# Side chains at the interface of a nanobody and a DUF952 protein

The surface covered on the target, a bacterial DUF952 domain-containing protein, combined short helices, strands and their connecting loops. It mixed aromatic and aliphatic side chains with serines and several acidic residues. The binder, a 125-residue nanobody, met it mainly through its CDR2 and CDR3 loops.

Target sequence: MLIIDTILHITKRKQWEQAKFAGIYQSESFESEGFIHCSTPQQITRVANYLFANQTGLVLLVIDAEKVTAEIRYETAEVDGELFPHIYGALNIDAVFKVIDFEPNQDGLFQLPKEV

Starting nanobody: QVQLQESGGGLVQPGGSLRLSCAASGLTVSQHVMGWFRQAPGKEREFVAMIGRIEVITDYADSVKGRFTISRDNGKNTVYLQMDSLKPEDTAVYYCAAPILSDPSPFFLESWGSWGQGTQVTVSS

Predicted complex (target, then binder):
């Protein structure tokens, strides 16, 4: 039985399409913070509903953590004490094994896609 | 340019109540996560409460759950913190804040890029 150590990242579809041509992905906050914010499947809905409610045009990157070439650190959030995965470097796109359209429902909120 | 202006602080007895206000300009409070933080003398700034872009999505520090309520009035572009059952441990400068990046995590303090100047709350007999 294969279990993929999965972490997730929400980004704009257009930004992901550009990254596919470049072969690497960097989030918008990467330049100032030095890492890419990621979430576990158990964390993603809460993150999405805080940050992206009512926003369209998003994709969910489904990432195999074992294929990520940069260092992954699980760091404690000051707000709630939870550990969140952070990628300390650009994301090699071959670590992304699914890209799912990530759209809000009619009330503007997100749910974890079935494909995750 | 974003400006956040807190008001409503003061001196109150233990068990008392205060309502803090954060008037915003240069951003629309209904389009951002908004938060309250506090800093007591000699301590690091700590999270108190936050409210999402959809008003029902809120979180609170364990130390204030059940006593504090965050809310907002979109017509006044203002965020509130209702503080009830106040304790001496709540004495601090209270700051209103907003994240400024499109992909931040509001769970990390570093993602909060806009801050007010703060309002003092003192709880003592």
């Amino acid at each position: 039985m294969l279990i993929i150590d999965t972490i997730l990242h929400i980004t704009k579809r257009k930004q992901w399409e550009q990254a596919k041509f470049a072969g690497i992905y960097q989030s918008e906050s990467f330049e100032s913070e030095g890492f890419i914010h990621c979430s576990t499947p158990q964390q993603i809905t809460r993150v999405a509903n805080y940050l992206f409610a009512n926003q369209t045009g998003l994709v969910l990157l489904v990432i195999d953590a074992e294929k990520v070439t940069a260092e992954i650190r699980y760091e404690t959030a000051e707000v709630d004490g939870e550990l969140f995965p952070h990628i300390y470097g650009a994301l090699n796109i071959d670590a992304v094994f699914k890209v799912i359209d990530f759209e809000p429902n009619q009330d503007g909120l997100f749910q974890l896609p079935k494909e995750v | 340019q974003v400006q956040l202006q807190e008001s409503g602080g003061g001196l109150v007895q233990p068990g008392g109540s205060l309502r803090l206000s954060c008037a915003a300009s240069g951003l629309t409070v209904s389009q951002h996560v908004m938060g309250w933080f506090r800093q007591a003398p000699g301590k690091e700034r700590e999270f108190v409460a936050m409210i999402g872009r959809i008003e029902v999505i809120t979180d609170y520090a364990d130390s204030v759950k059940g006593r504090f309520t965050i809310s907002r009035d979109n017509g006044k572009n203002t965020v509130y913190l209702q503080m009830d059952s106040l304790k001496p441990e709540d004495t601090a400068v209270y700051y209103c804040a907003a994240p400024i990046l499109s992909d931040p995590s509001p769970f990390f303090l570093e993602s909060w890029g806009s801050w007010g100047q703060g309002t003092q709350v003192t709880v003592s007999s």

All structures and outcomes here came from computation, and none was checked by experiment. Numbering runs sequentially along each chain rather than following an antibody scheme. Every mutation was in the nanobody, and each variant was built on and compared with the reference, the best design up to that point.

## CDR3 and the target's polar residues

Ser111→Leu ranked far worse. The serine had only grazed the target's Glu33 and His37, and with leucine no reliable complex could be modelled. A bulky hydrophobic group may fit poorly beside these polar residues.

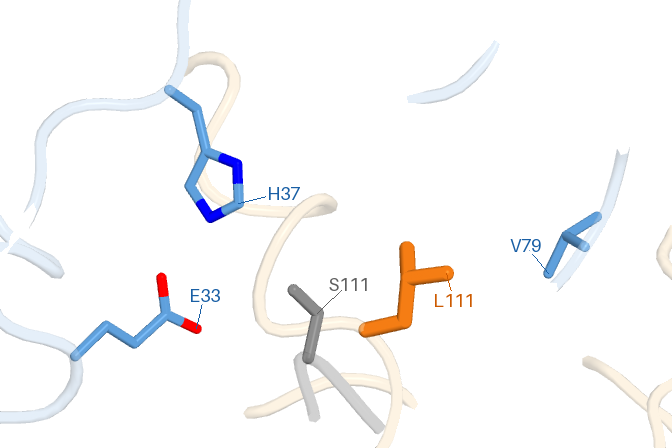
Ser111→Leu laid onto the reference pose near target Glu33, His37 and Val79, with the old side chain gray, the new one orange and target residues blue. Throughout, dashed lines are the polar contacts of just the one model drawn; the description keeps to bonds found in a majority of the models.

Leu109→Phe was predicted to bind much more weakly. The leucine had rested against the target's Glu78 and hydrogen-bonded to it through the backbone. The variant's placement was uncertain, perhaps because a rigid ring could not fit without shifting that backbone.

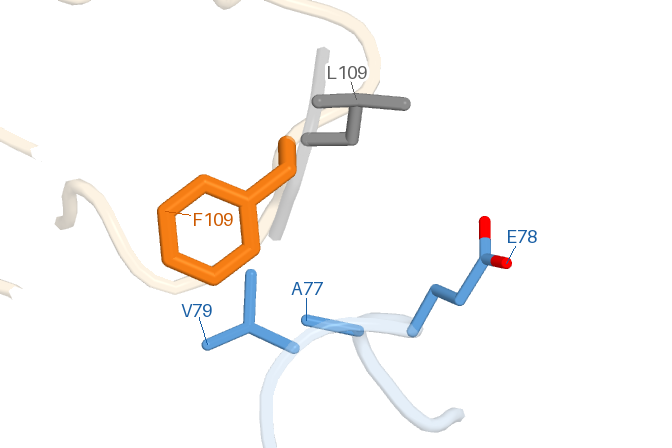
Leu109→Phe beside target Ala77, Glu78 and Val79.

With Asp103→Leu, computed binding fell sharply. The aspartate had hydrogen-bonded to the target's Ser27 and Ser29, including the Ser29 backbone. A leucine side chain cannot accept hydrogen bonds, which plausibly explains why no dependable binding mode emerged.

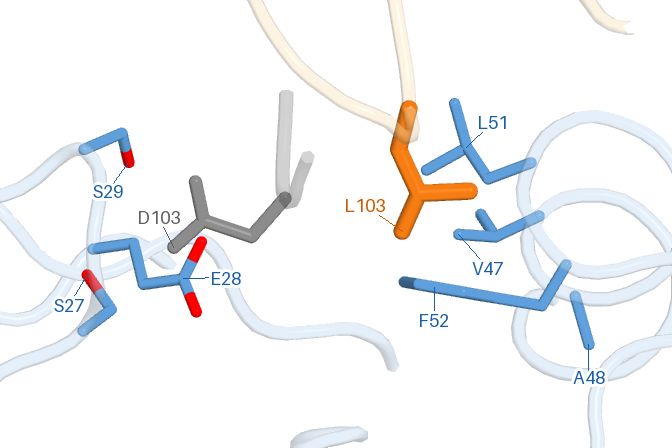
Asp103→Leu laid onto the reference pose, with target Ser27, Glu28, Ser29, Leu51 and Phe52.

Ser102→Glu ranked about level with the reference. The serine's hydrogen bond to the target's Glu28 gave way to a salt bridge with the target's Lys12, but the new carboxylate also lay near Glu28. Attraction and repulsion may have cancelled, and the starting design remained the reference.

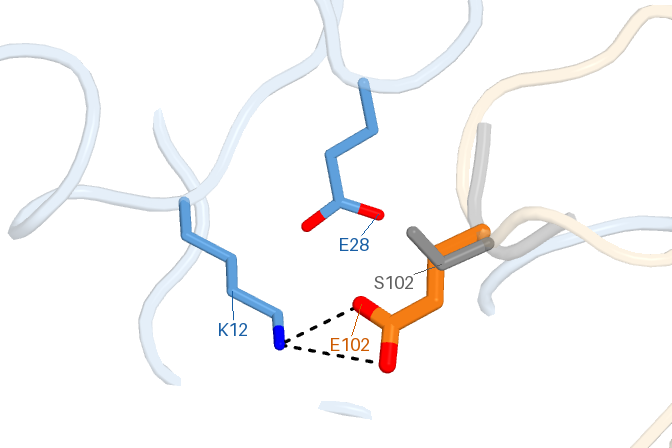
Ser102→Glu with target Lys12 and Glu28.

## CDR2 and the middle of CDR3

Ile54→Val/Ile57→Val/Thr58→Lys was computed to be favorable and became the reference. Val54 still touched the target's Ala53 but no longer its Leu109, while Val57 kept the contacts with target Asn49 and Tyr50. Lys58 only brushed Tyr50, where the threonine had made a backbone hydrogen bond, and the nanobody's Arg53 lost its bond to the Ala53 backbone. These losses did not explain the gain, and no single mutation could be credited.

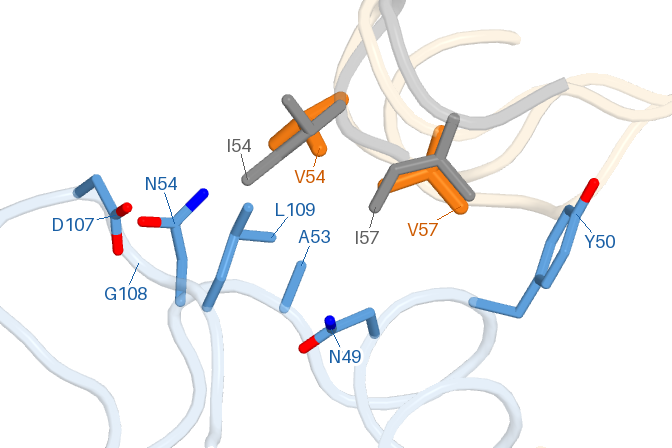
Ile54→Val and Ile57→Val near target Asn49, Tyr50, Ala53 and Leu109.

Pro104→Val/Leu109→Ile was predicted to bind more tightly and was carried forward. The proline had lain against the target's Leu51 and Phe52, whereas the valine made only glancing contact with target Ser29, Glu33, His37 and Leu51. Ile109 preserved both the packing and the backbone bond with target Glu78. The nanobody's Asp103 and Glu110 also came close to like charges, target Glu28 and Glu78 respectively. The contacts offered no clear reason for the gain, and the two mutations were not separated.

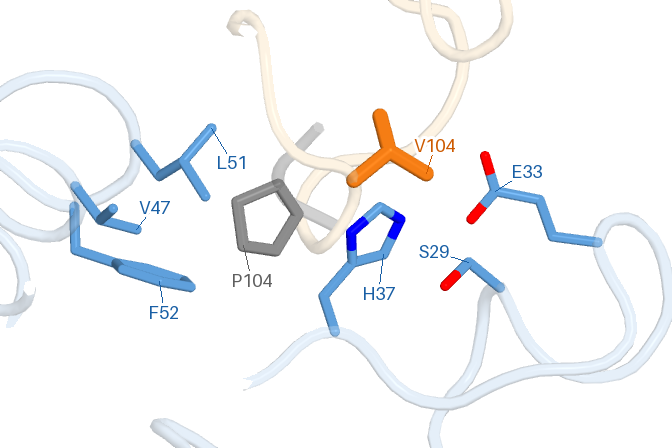
Pro104→Val among target Ser29, Glu33, His37, Leu51 and Phe52.

Asp59→Glu was computed to be strongly unfavorable, and the aspartate stayed. Both residues formed a salt bridge with the target's Arg46 and a backbone hydrogen bond to its Tyr50. Glutamate, however, lost the aspartate's other hydrogen bond to Tyr50 and its packing against that residue. The charge was unchanged, so the extra methylene probably spoiled a geometry that served both partners.

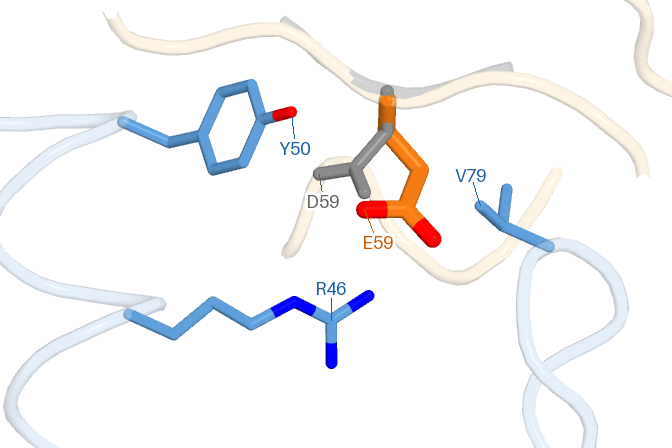
Asp59→Glu with target Arg46, Tyr50 and Val79.

Computed binding went up with Ser105→Asn, giving a new reference. Like the serine, the asparagine sat against the target's His37. Nearby, the nanobody's Val104 settled onto His37 and its Phe107 reached target Asp80, although its Ser111 lost a hydrogen bond to target Glu33. The somewhat larger polar side chain may have helped the loop seat more closely.

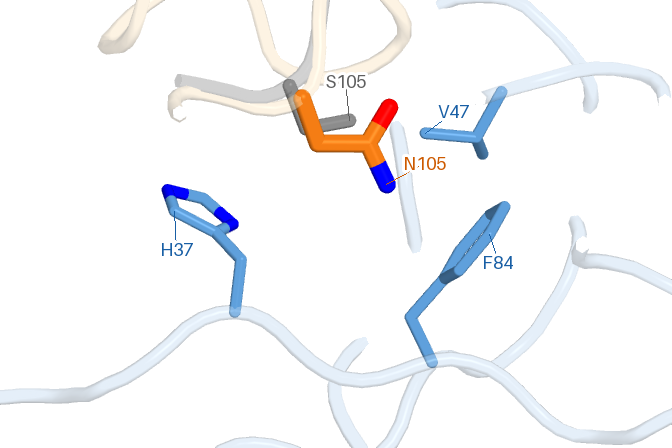
Ser105→Asn beside target His37, Val47 and Phe84.

Met50→Trp/Val56→Leu/Val104→Tyr ranked far worse and was dropped. In the reference, Met50 lay against the target's Tyr50, Val56 skimmed its Leu109, and Val104 rested on its His37. The variant could not be placed reliably. Every mutation added bulk, making crowding a reasonable guess, but the responsible position remained unknown.

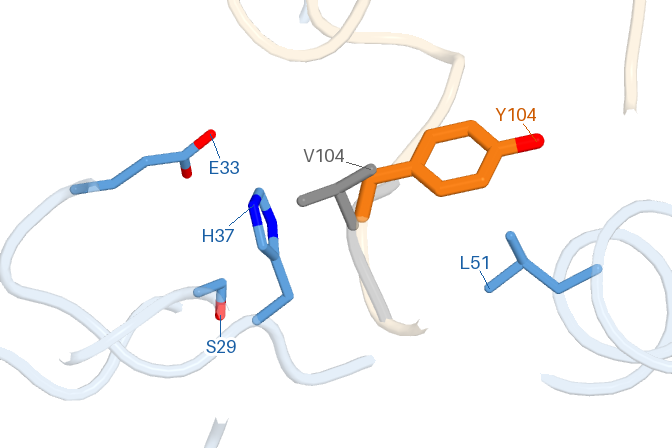
Val104→Tyr with target Ser29, Glu33, His37 and Leu51.

## CDR1 and the flanks of CDR3

Val33→Tyr left computed binding essentially unchanged and was not kept. The valine had touched the target's Tyr50, and the tyrosine reached its Leu51 as well. The nanobody's Val54 moved from target Ala53 to target Leu109, which Val57 also contacted, and its Asn105 met target Phe84. This rearranged packing brought no evident advantage.

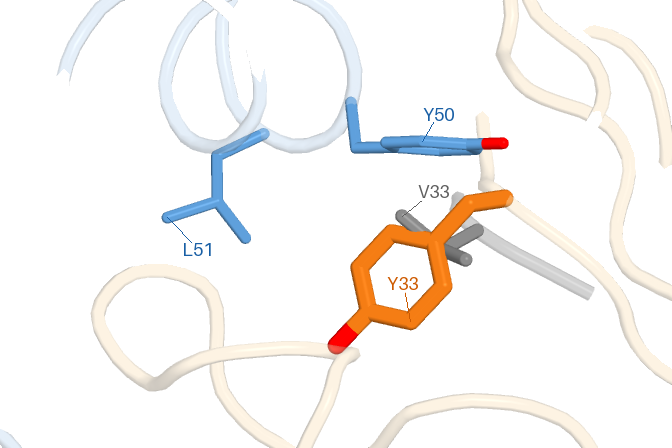
Val33→Tyr beside target Tyr50 and Leu51.

Glu110→Gly was computed to be roughly neutral, so the reference stood. The glutamate had been close to the target's Glu78, while the glycine made only a faint contact with target Glu33. Any relief of charge repulsion may have been small, or offset by glycine's greater flexibility.

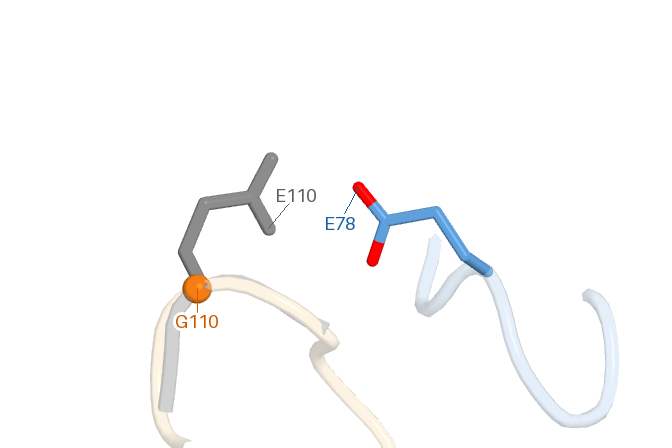
Glu110→Gly near target Glu78.

Pro99→Ile ranked better and was adopted. The proline had made no lasting contact with the target, and the isoleucine just reached target Leu51. This light hydrophobic contact may have helped, as may releasing the proline's constraint at the base of CDR3.

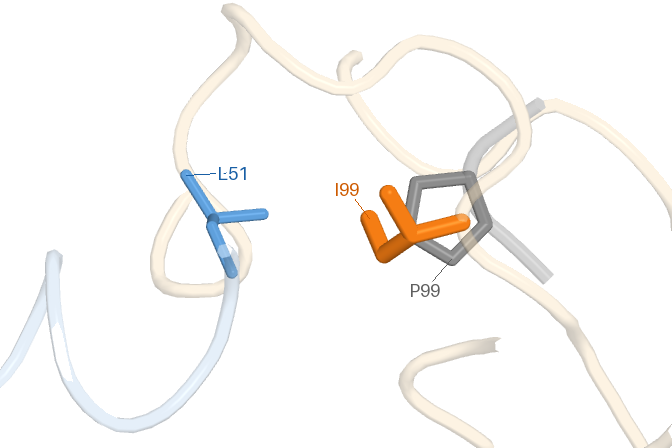
Pro99→Ile near target Leu51.

## The Tyr50 helix and the neighboring strands

Gly52→Leu/Arg53→Tyr/Asn105→Met was predicted to bind far more weakly. Gly52 had lain at the edge of the target's Tyr50, Arg53 against its Gln55, and Asn105 against its His37. The variant had no trustworthy modelled complex. Adding a side chain at the glycine could have crowded Tyr50, and the other mutations removed polar groups beside polar partners, but these possibilities could not be told apart.

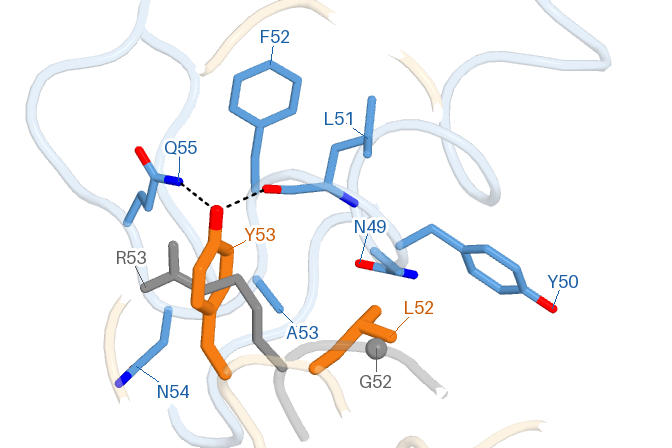
Gly52→Leu and Arg53→Tyr along the target stretch from Asn49 to Gln55.

For Phe107→Leu/Phe108→Pro, computed binding dropped steeply. Phe107 had nestled among the target's Arg46, Val47, Tyr50, Val79, Asp80 and Phe84, with backbone-to-backbone hydrogen bonds to its Glu78 and Val79. Phe108 had covered the target's Glu75, Thr76, Ala77, Phe84 and His86. No convincing complex remained, probably because both rings were gone and proline could also distort the backbone pairing. Neither mutation was tried alone.

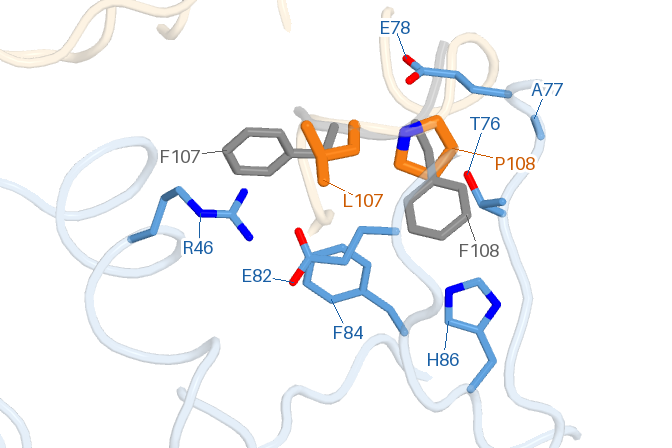
Phe107→Leu and Phe108→Pro with target Arg46, Thr76, Ala77, Glu78, Phe84 and His86.

Val33→Phe ranked much worse and was rejected. The phenylalanine still contacted the target's Tyr50, but the nanobody's Asp59 lost its backbone hydrogen bond to that residue. Ring size alone could not explain this, since tyrosine had been tolerated here. The missing hydroxyl might have mattered, or the presence of Ile99, which the tyrosine variant had lacked.

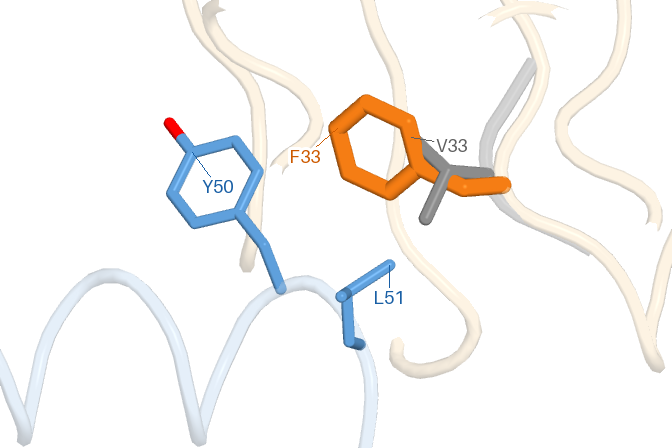
Val33→Phe beside target Tyr50 and Leu51.

## The interface as a whole

The best design carried Ile54→Val/Ile57→Val/Thr58→Lys/Pro99→Ile/Pro104→Val/Ser105→Asn/Leu109→Ile. It ranked far better than the starting nanobody, and its interface was modelled with confidence. In that model, the nanobody's Lys58 did make the backbone hydrogen bond to target Tyr50.

Final nanobody: QVQLQESGGGLVQPGGSLRLSCAASGLTVSQHVMGWFRQAPGKEREFVAMIGRVEVVKDYADSVKGRFTISRDNGKNTVYLQMDSLKPEDTAVYYCAAIILSDVNPFFIESWGSWGQGTQVTVSS

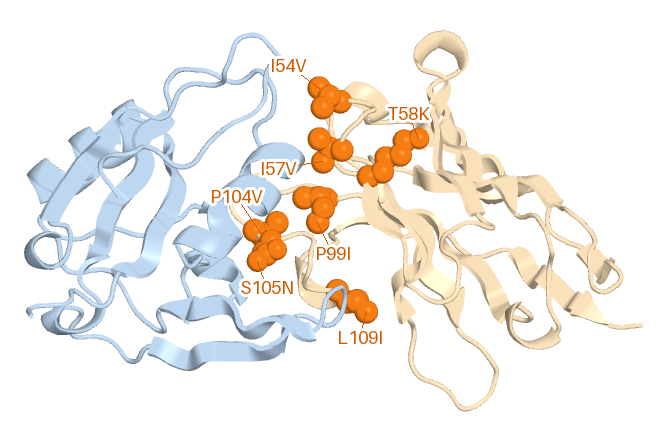
The final complex, with the target pale blue, the nanobody pale orange and the side chains that differ from the start as orange spheres.

The predictions favored keeping the nanobody's aromatic pair, Phe107 and Phe108, against the target's helix and strands, with the CDR3 backbone bonded to target Glu78 and Val79. They also favored aspartate at nanobody positions 59 and 103. Asp59 had the length to engage both Arg46 and Tyr50 of the target, and Asp103 supplied hydrogen bonds around target Ser29.

Around these anchors, the models preferred modest side chains on the nanobody: asparagine at 105 against target His37, isoleucine at 99 near target Leu51, and leucine or isoleucine at 109. Valines at 54, 57 and 104 and lysine at 58 were supported only as parts of combinations. The changes tried at 102 and 110 made little difference.

The substitutions to avoid, according to the predictions, were glutamate at nanobody position 59, leucine at 103 or 111, phenylalanine at 33 or 109, and the combinations that added bulk around target Tyr50 and His37 or replaced the aromatic pair.